User: The target is UPF0250 protein D6694_13415 from Gammaproteobacteria.

Target sequence: MTSEELLQFPCDFPLRIMGVACPELLDDVMSTIQKHAPGDYQPQVHASAKGNYHAIRVTIRATSREQLDALYHELVSLKHVKVVL

Starting minibinder: SDDEEDLLELFEETLIELIEEPAQLQQEIDLEPVRERISRASSNGKLKEIIERALRVFAKEDGSTNPTVEEVADLMQDVIKEFRSQ

Backbone model:
Amino acid sequence: MTSEELLQFPCDFPLRIMGVACPELLDDVMSTIQKHAPGDYQPQVHASAKGNYHAIRVTIRATSREQLDALYHELVSLKHVKVVL
Amino acid sequence: SDDEEDLLELFEETLIELIEEPAQLQQEIDLEPVRERISRASSNGKLKEIIERALRVFAKEDGSTNPTVEEVADLMQDVIKEFRSQ
Repeated sequence: MTSEELLQFPCDFPLRIMGVACPELLDDVMSTIQKHAPGDYQPQVHASAKGNYHAIRVTIRATSREQLDALYHELVSLKHVKVVL
Repeated sequence: SDDEEDLLELFEETLIELIEEPAQLQQEIDLEPVRERISRASSNGKLKEIIERALRVFAKEDGSTNPTVEEVADLMQDVIKEFRSQ
């Protein structure tokens, strides 16, 4: 019960998504985010040291535990996504 | 494989960034918000094991002492280095 009390909805929830460095990664991630949390976003993209991976930073408005869980599930299922943090 | 180390370094940098945001190296910092984020983290493939190991590190049984940001970062680097040596 205490861990559930740490997330008080609605809240601003910073996401970090890591995946293969390719043109589709950002588009796929942002399309999925728009499905679950429609809005205007300015995601930041950072490249890995060798350039094979990108980390995407974006903050969403999370409205429920169920929304956030569904978003995580779909993000991690994307072809180019490796980690959702 | 050959580029797995690149991904693991990006993951480490990202996790350390989350740990260091509230960093005060002269004080113990409550890392419960970071622990909550790690507990929710999801991954495909090999990084899932690293995340699960990190959760076990953060889930102290006695709950009486929060590690410092530097101690957590060192531990995560050790976990990642051990994974790389496999």

Model: All structures and binding outcomes here are computed predictions, not measurements.

User: The first design changes the binder's D to L at position 3, F to L at position 11 and P to E at position 33. In helix 1, D3 hydrogen-bonds to target Y53 and F11 touches target M18, V83 and L85; P33, in helix 2, has no stable partner. Weaker or stronger?

Model: Stronger, as predicted, so this becomes the working design. L3 meets target N52, L11 keeps target M18, and E33 forms a salt bridge with target R65. That pairing may help, but no replacement is isolated.

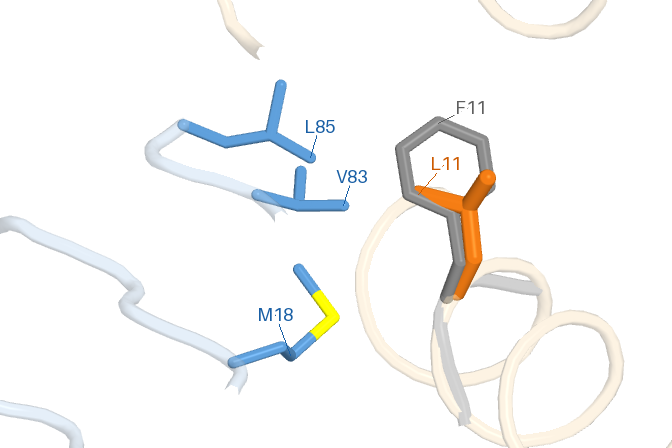
F to L at position 11, with the old side chain gray, the new one orange and target M18, V83 and L85 blue. Only one of the repeated predictions is pictured each time, with dashes for its possible hydrogen bonds; only those that persist from model to model count as bonds in the text.

User: Next come D to E at position 6, R to E at position 40 and A to S at position 41. D6 hydrogen-bonds to the target's S48–N52 loop, R40 pairs with target D69, and A41's backbone bonds to target V84. Help, hindrance or neither?

Model: A predicted hindrance. The binder sits differently, and all three positions lose their partners. An acid near target D69 may contribute.

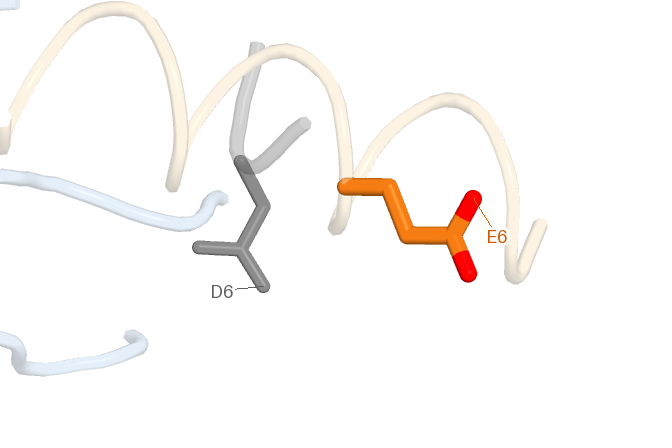
D to E at position 6, with the old binder overlaid on the new pose.

User: Does R to W at position 40 alone weaken or strengthen binding? Besides target D69, the arginine touches target Y72.

Model: It weakens predicted binding. W40 contacts target F13, R65, L68 and Y72 and hydrogen-bonds to D69, apparently too little to repay losing the salt bridge and binder A41's backbone bond.

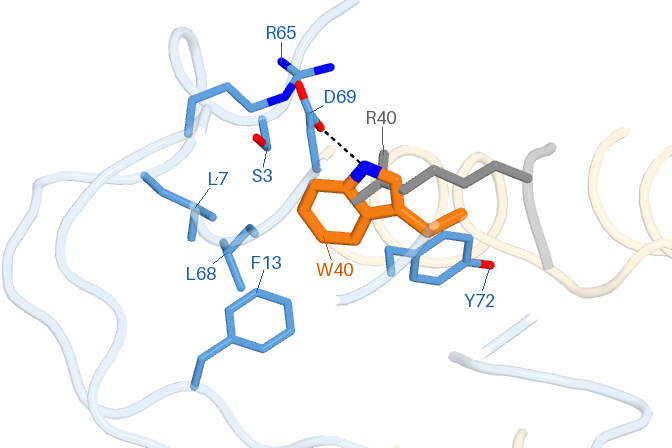
R to W at position 40, near target F13, R65, D69 and Y72.

User: Binder L10 rests against target M18, S48, Y53 and A55. Weaker or stronger with L to Q at position 10?

Model: Far weaker in the prediction, with no reliable placement of the binder. A polar amide probably suits this largely nonpolar patch poorly.

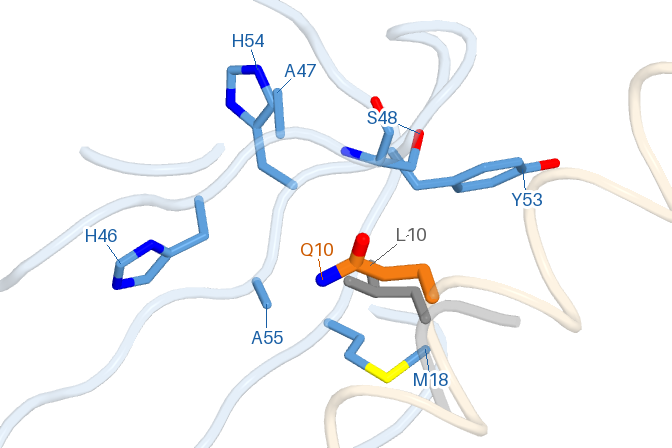
L to Q at position 10, near target M18, Y53 and A55.

User: What is your verdict on E to F at position 9, where the glutamate only grazes target A49?

Model: A large predicted hindrance, leaving the binding arrangement uncertain. The glutamate's sparse contact doesn't explain it.

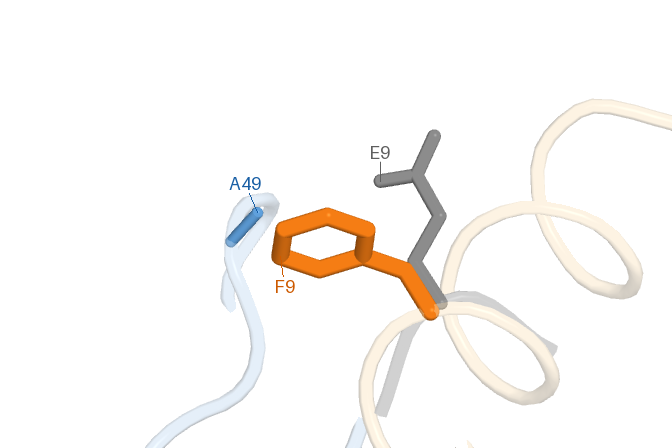
E to F at position 9, beside target A49.

User: Do D to E at position 6 and L to G at position 10 weaken or strengthen binding? D6 holds the target's S48–N52 loop, and L10 covers its M18 patch.

Model: They weaken modelled binding. E6 still bonds to the loop, but G10 scarcely reaches target M18, which binder T14 also loses. Glycine is the likelier cause, since it removes packing and tends to destabilize helices.

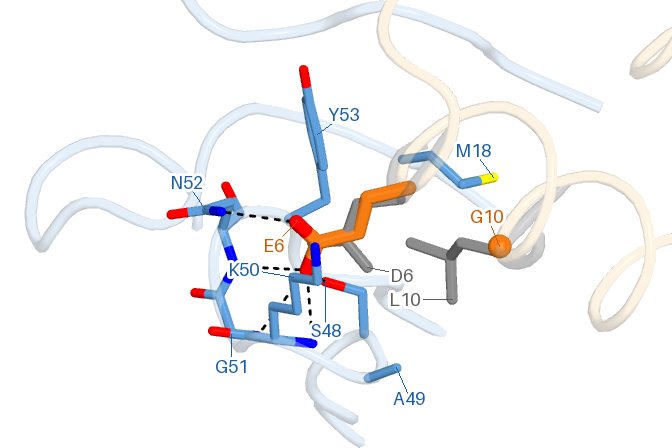
D to E at position 6 and L to G at position 10, near target M18 and S48–Y53.

User: Weaker or stronger with L to D at position 3 and D to N at position 6? L3 touches target N52, in the loop D6 holds.

Model: Far weaker by prediction, with no dependable pose. The starting binder docks with D3, so I suspect the lost charge at position 6: an acid accepts hydrogen bonds more strongly than an amide.

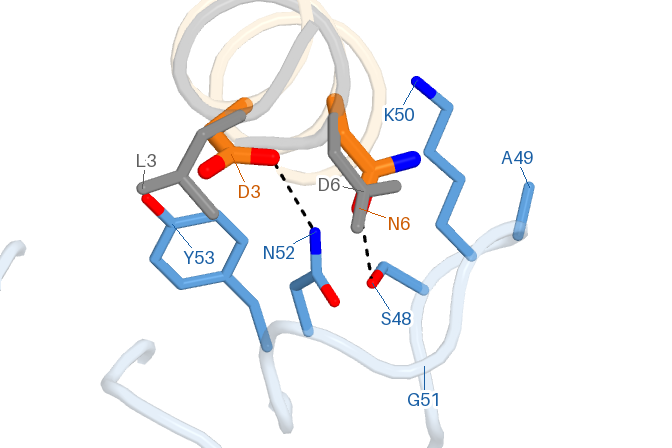
L to D at position 3 and D to N at position 6, along target S48–Y53.

User: Are E to Y at position 36 and S to T at position 42 a help or a hindrance? E36, in helix 2, pairs with target R65; S42, in the following loop, bonds to target K82's backbone.

Model: A predicted help, and both enter the working design. Y36 nestles among target F13, R65, L68 and Y72 and hydrogen-bonds to D69, while T42 keeps serine's bond. Tyrosine's combination of ring and hydroxyl plausibly matters, though threonine may contribute.

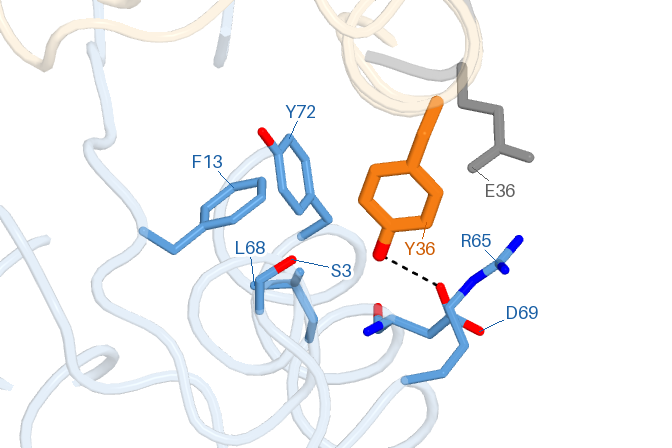
E to Y at position 36, among target F13, R65, L68, D69 and Y72.

User: Binder E17 bridges to target R16 and R57, and binder L18 brushes that R16. Do E to D at position 17 and L to E at position 18 weaken or strengthen binding?

Model: They weaken computed binding. D17 keeps only target R57, while E18 takes over target R16. The binder shifts and its Y36 loses target F13 and R65, so the new pairing may cost packing elsewhere.

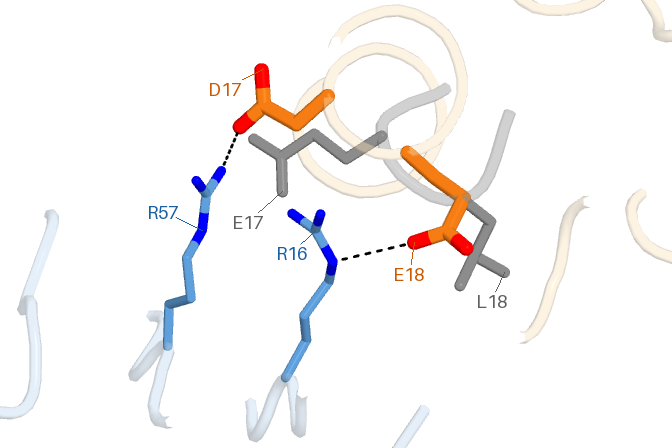
E to D at position 17 and L to E at position 18, facing target R16 and R57.

User: Take D to E at position 2, E to W at position 33 and Y to A at position 36. D2 grazes target K50, E33 touches target F13, and Y36 fills the neighboring pocket. Weaker or stronger?

Model: Weaker, the prediction says. E2 meets target K50 and W33's backbone bonds to target S3, but A36 has no lasting contact. Emptying the pocket probably outweighs those gains.

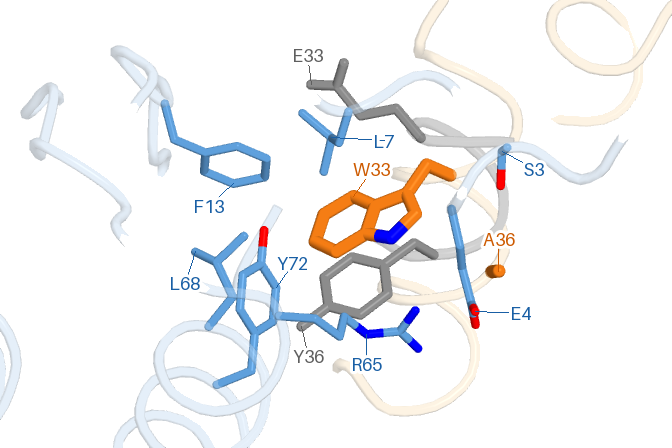
Y to A at position 36 and E to W at position 33, near target S3, F13 and Y72.

User: Your verdict on L to F at position 3, L to M at position 11 and L to K at position 18? L3 touches target N52; L11 skims target M18, V83 and L85; L18 skims target R16.

Model: A major predicted hindrance, although F3 adds target Y53 and M11 settles against target M18 and V83. K18 brings positive charge beside target R16, so repulsion is one possible cause.

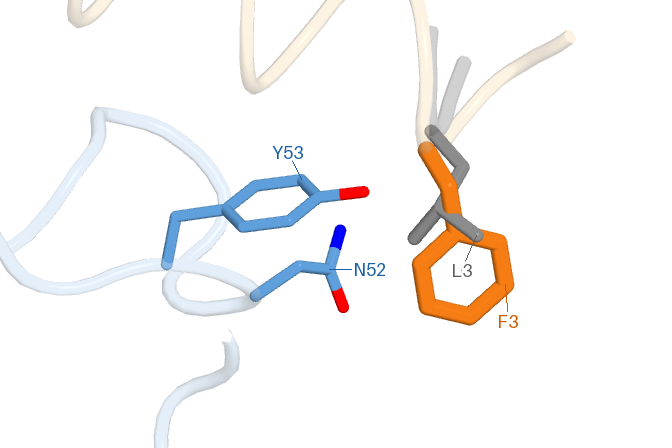
L to F at position 3, beside target N52 and Y53.

User: Do D to E at position 6, E to Q at position 33 and S to R at position 43 weaken or strengthen binding? D6 holds the target's S48–N52 loop, E33 touches target F13, and S43 hardly reaches target V76.

Model: They strengthen predicted binding and join the working design. E6 holds the loop, now including target G51, and Q33 keeps target F13. R43 lies against target V76 and hydrogen-bonds to S77. Longer reach at positions 6 and 43 may help, but their effects aren't separable.

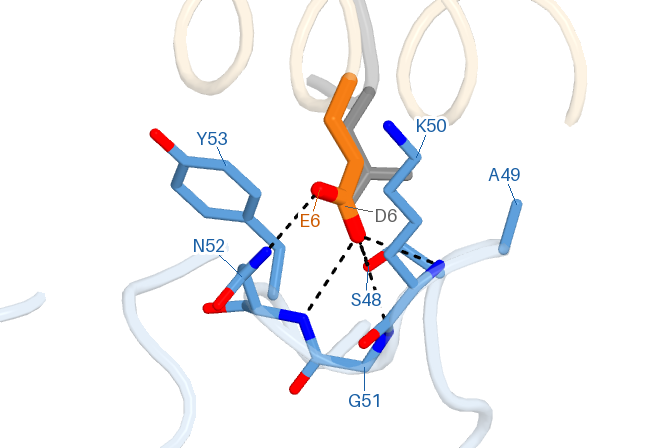
D to E at position 6, along target S48–Y53.

User: Weaker or stronger with L to V at position 11, A to I at position 41 and R to A at position 43? L11 skims the target's M18 patch, A41 meets target V84 and L85, and R43 holds target V76 and S77.

Model: Far weaker, as modelled. V11 and I41 touch target L85, A43 only grazes target K82, and the bonds to the target backbone at K82 and V84 disappear. Bulky isoleucine or the missing arginine may unseat the binder's loop.

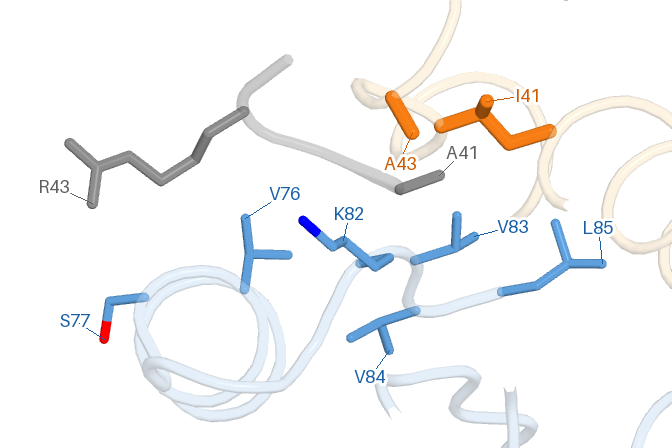
A to I at position 41 and R to A at position 43, near target V76, S77 and K82–L85.

User: Help or hindrance: Y to D at position 36, where tyrosine contacts target L7, F13, R65, L68, D69 and Y72?

Model: A severe predicted hindrance. D36 pairs with target R65, but the pose shifts and binder L3 and Q33 lose contacts. A salt bridge seems a poor substitute for filling this pocket.

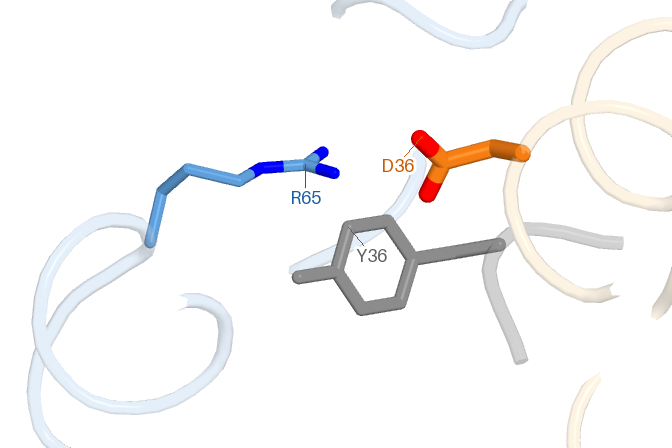
Y to D at position 36 beside target R65, with the old binder overlaid on the new pose.

User: Does T to M at position 14 weaken or strengthen binding? This helix 1 threonine touches target R16, M18 and L85.

Model: It strengthens computed binding, so the working design takes it. M14 touches target R16 and M18. With no new partner the reason is unclear, though a flexible, nonpolar chain may fit them better.

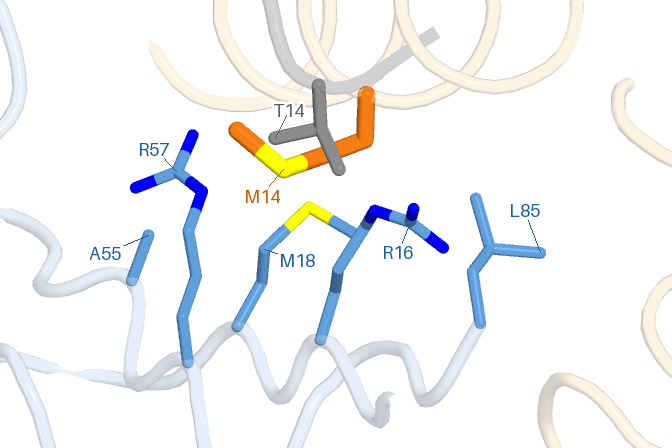
T to M at position 14, near target R16, M18 and L85.

User: Weaker or stronger with E to D at position 17, I to A at position 38 and N to D at position 66? E17 pairs with target R16 and R57, I38 in helix 2 grazes target L85, and loop residue N66 has no regular partner.

Model: Weaker, by prediction. D17 keeps both bridges, A38 and D66 make no stable contact, and binder Q33 loses target L7 and F13. Other contacts appear, so no cause stands out.

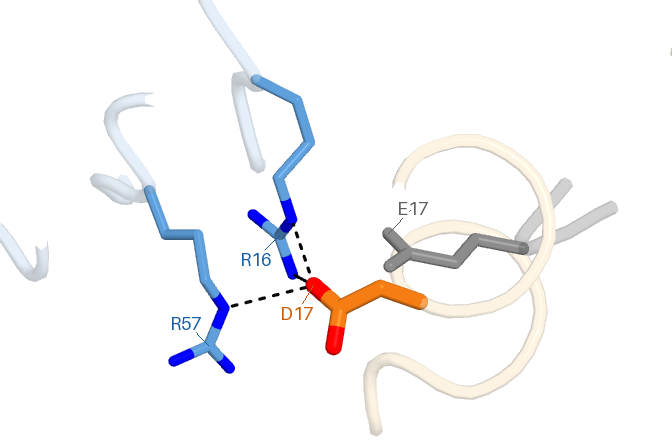
E to D at position 17, facing target R16 and R57.

User: Which design is best overall?

Model: The working design, predicted to bind far better than the start. It carries the replacements L3, E6, L11, M14, Q33, Y36, T42 and R43.

Final sequence: SDLEEELLELLEEMLIELIEEPAQLQQEIDLEQVRYRISRATRNGKLKEIIERALRVFAKEDGSTNPTVEEVADLMQDVIKEFRSQ

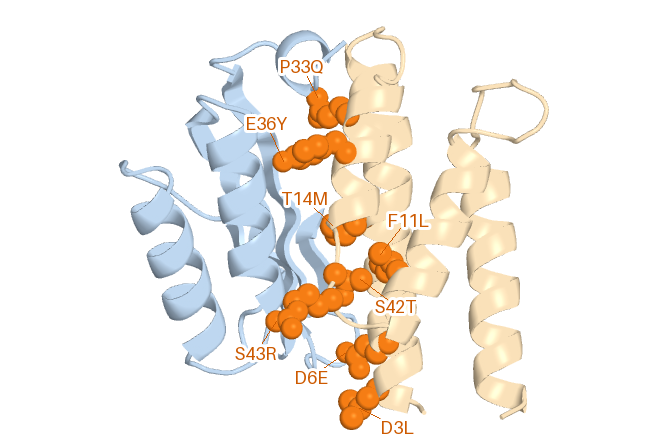
The final complex, with the target pale blue, the binder pale orange and side chains that differ from the start as orange spheres.

User: What does this target want from a binder?

Model: On helix 1, the predictions favor an acid at position 6 for the target's S48–N52 loop, nonpolar chains at 10 and 14 over target M18, and glutamate at 17 facing target R16 and R57. Further along, they favor tyrosine at 36 in the pocket by target F13 and Y72, and arginine at 40 opposite target D69. A small residue at 41 and arginine at 43 appear to suit the binder's loop. The preferences at 6, 17, 41 and 43 rest on combined replacements.

The predictions argue against glutamine or glycine at 10, phenylalanine at 9, small residues at 36, tryptophan at 40 and, less certainly, charged residues at 18. They tend to favor added contacts that leave the existing packing and backbone hydrogen bonds in place.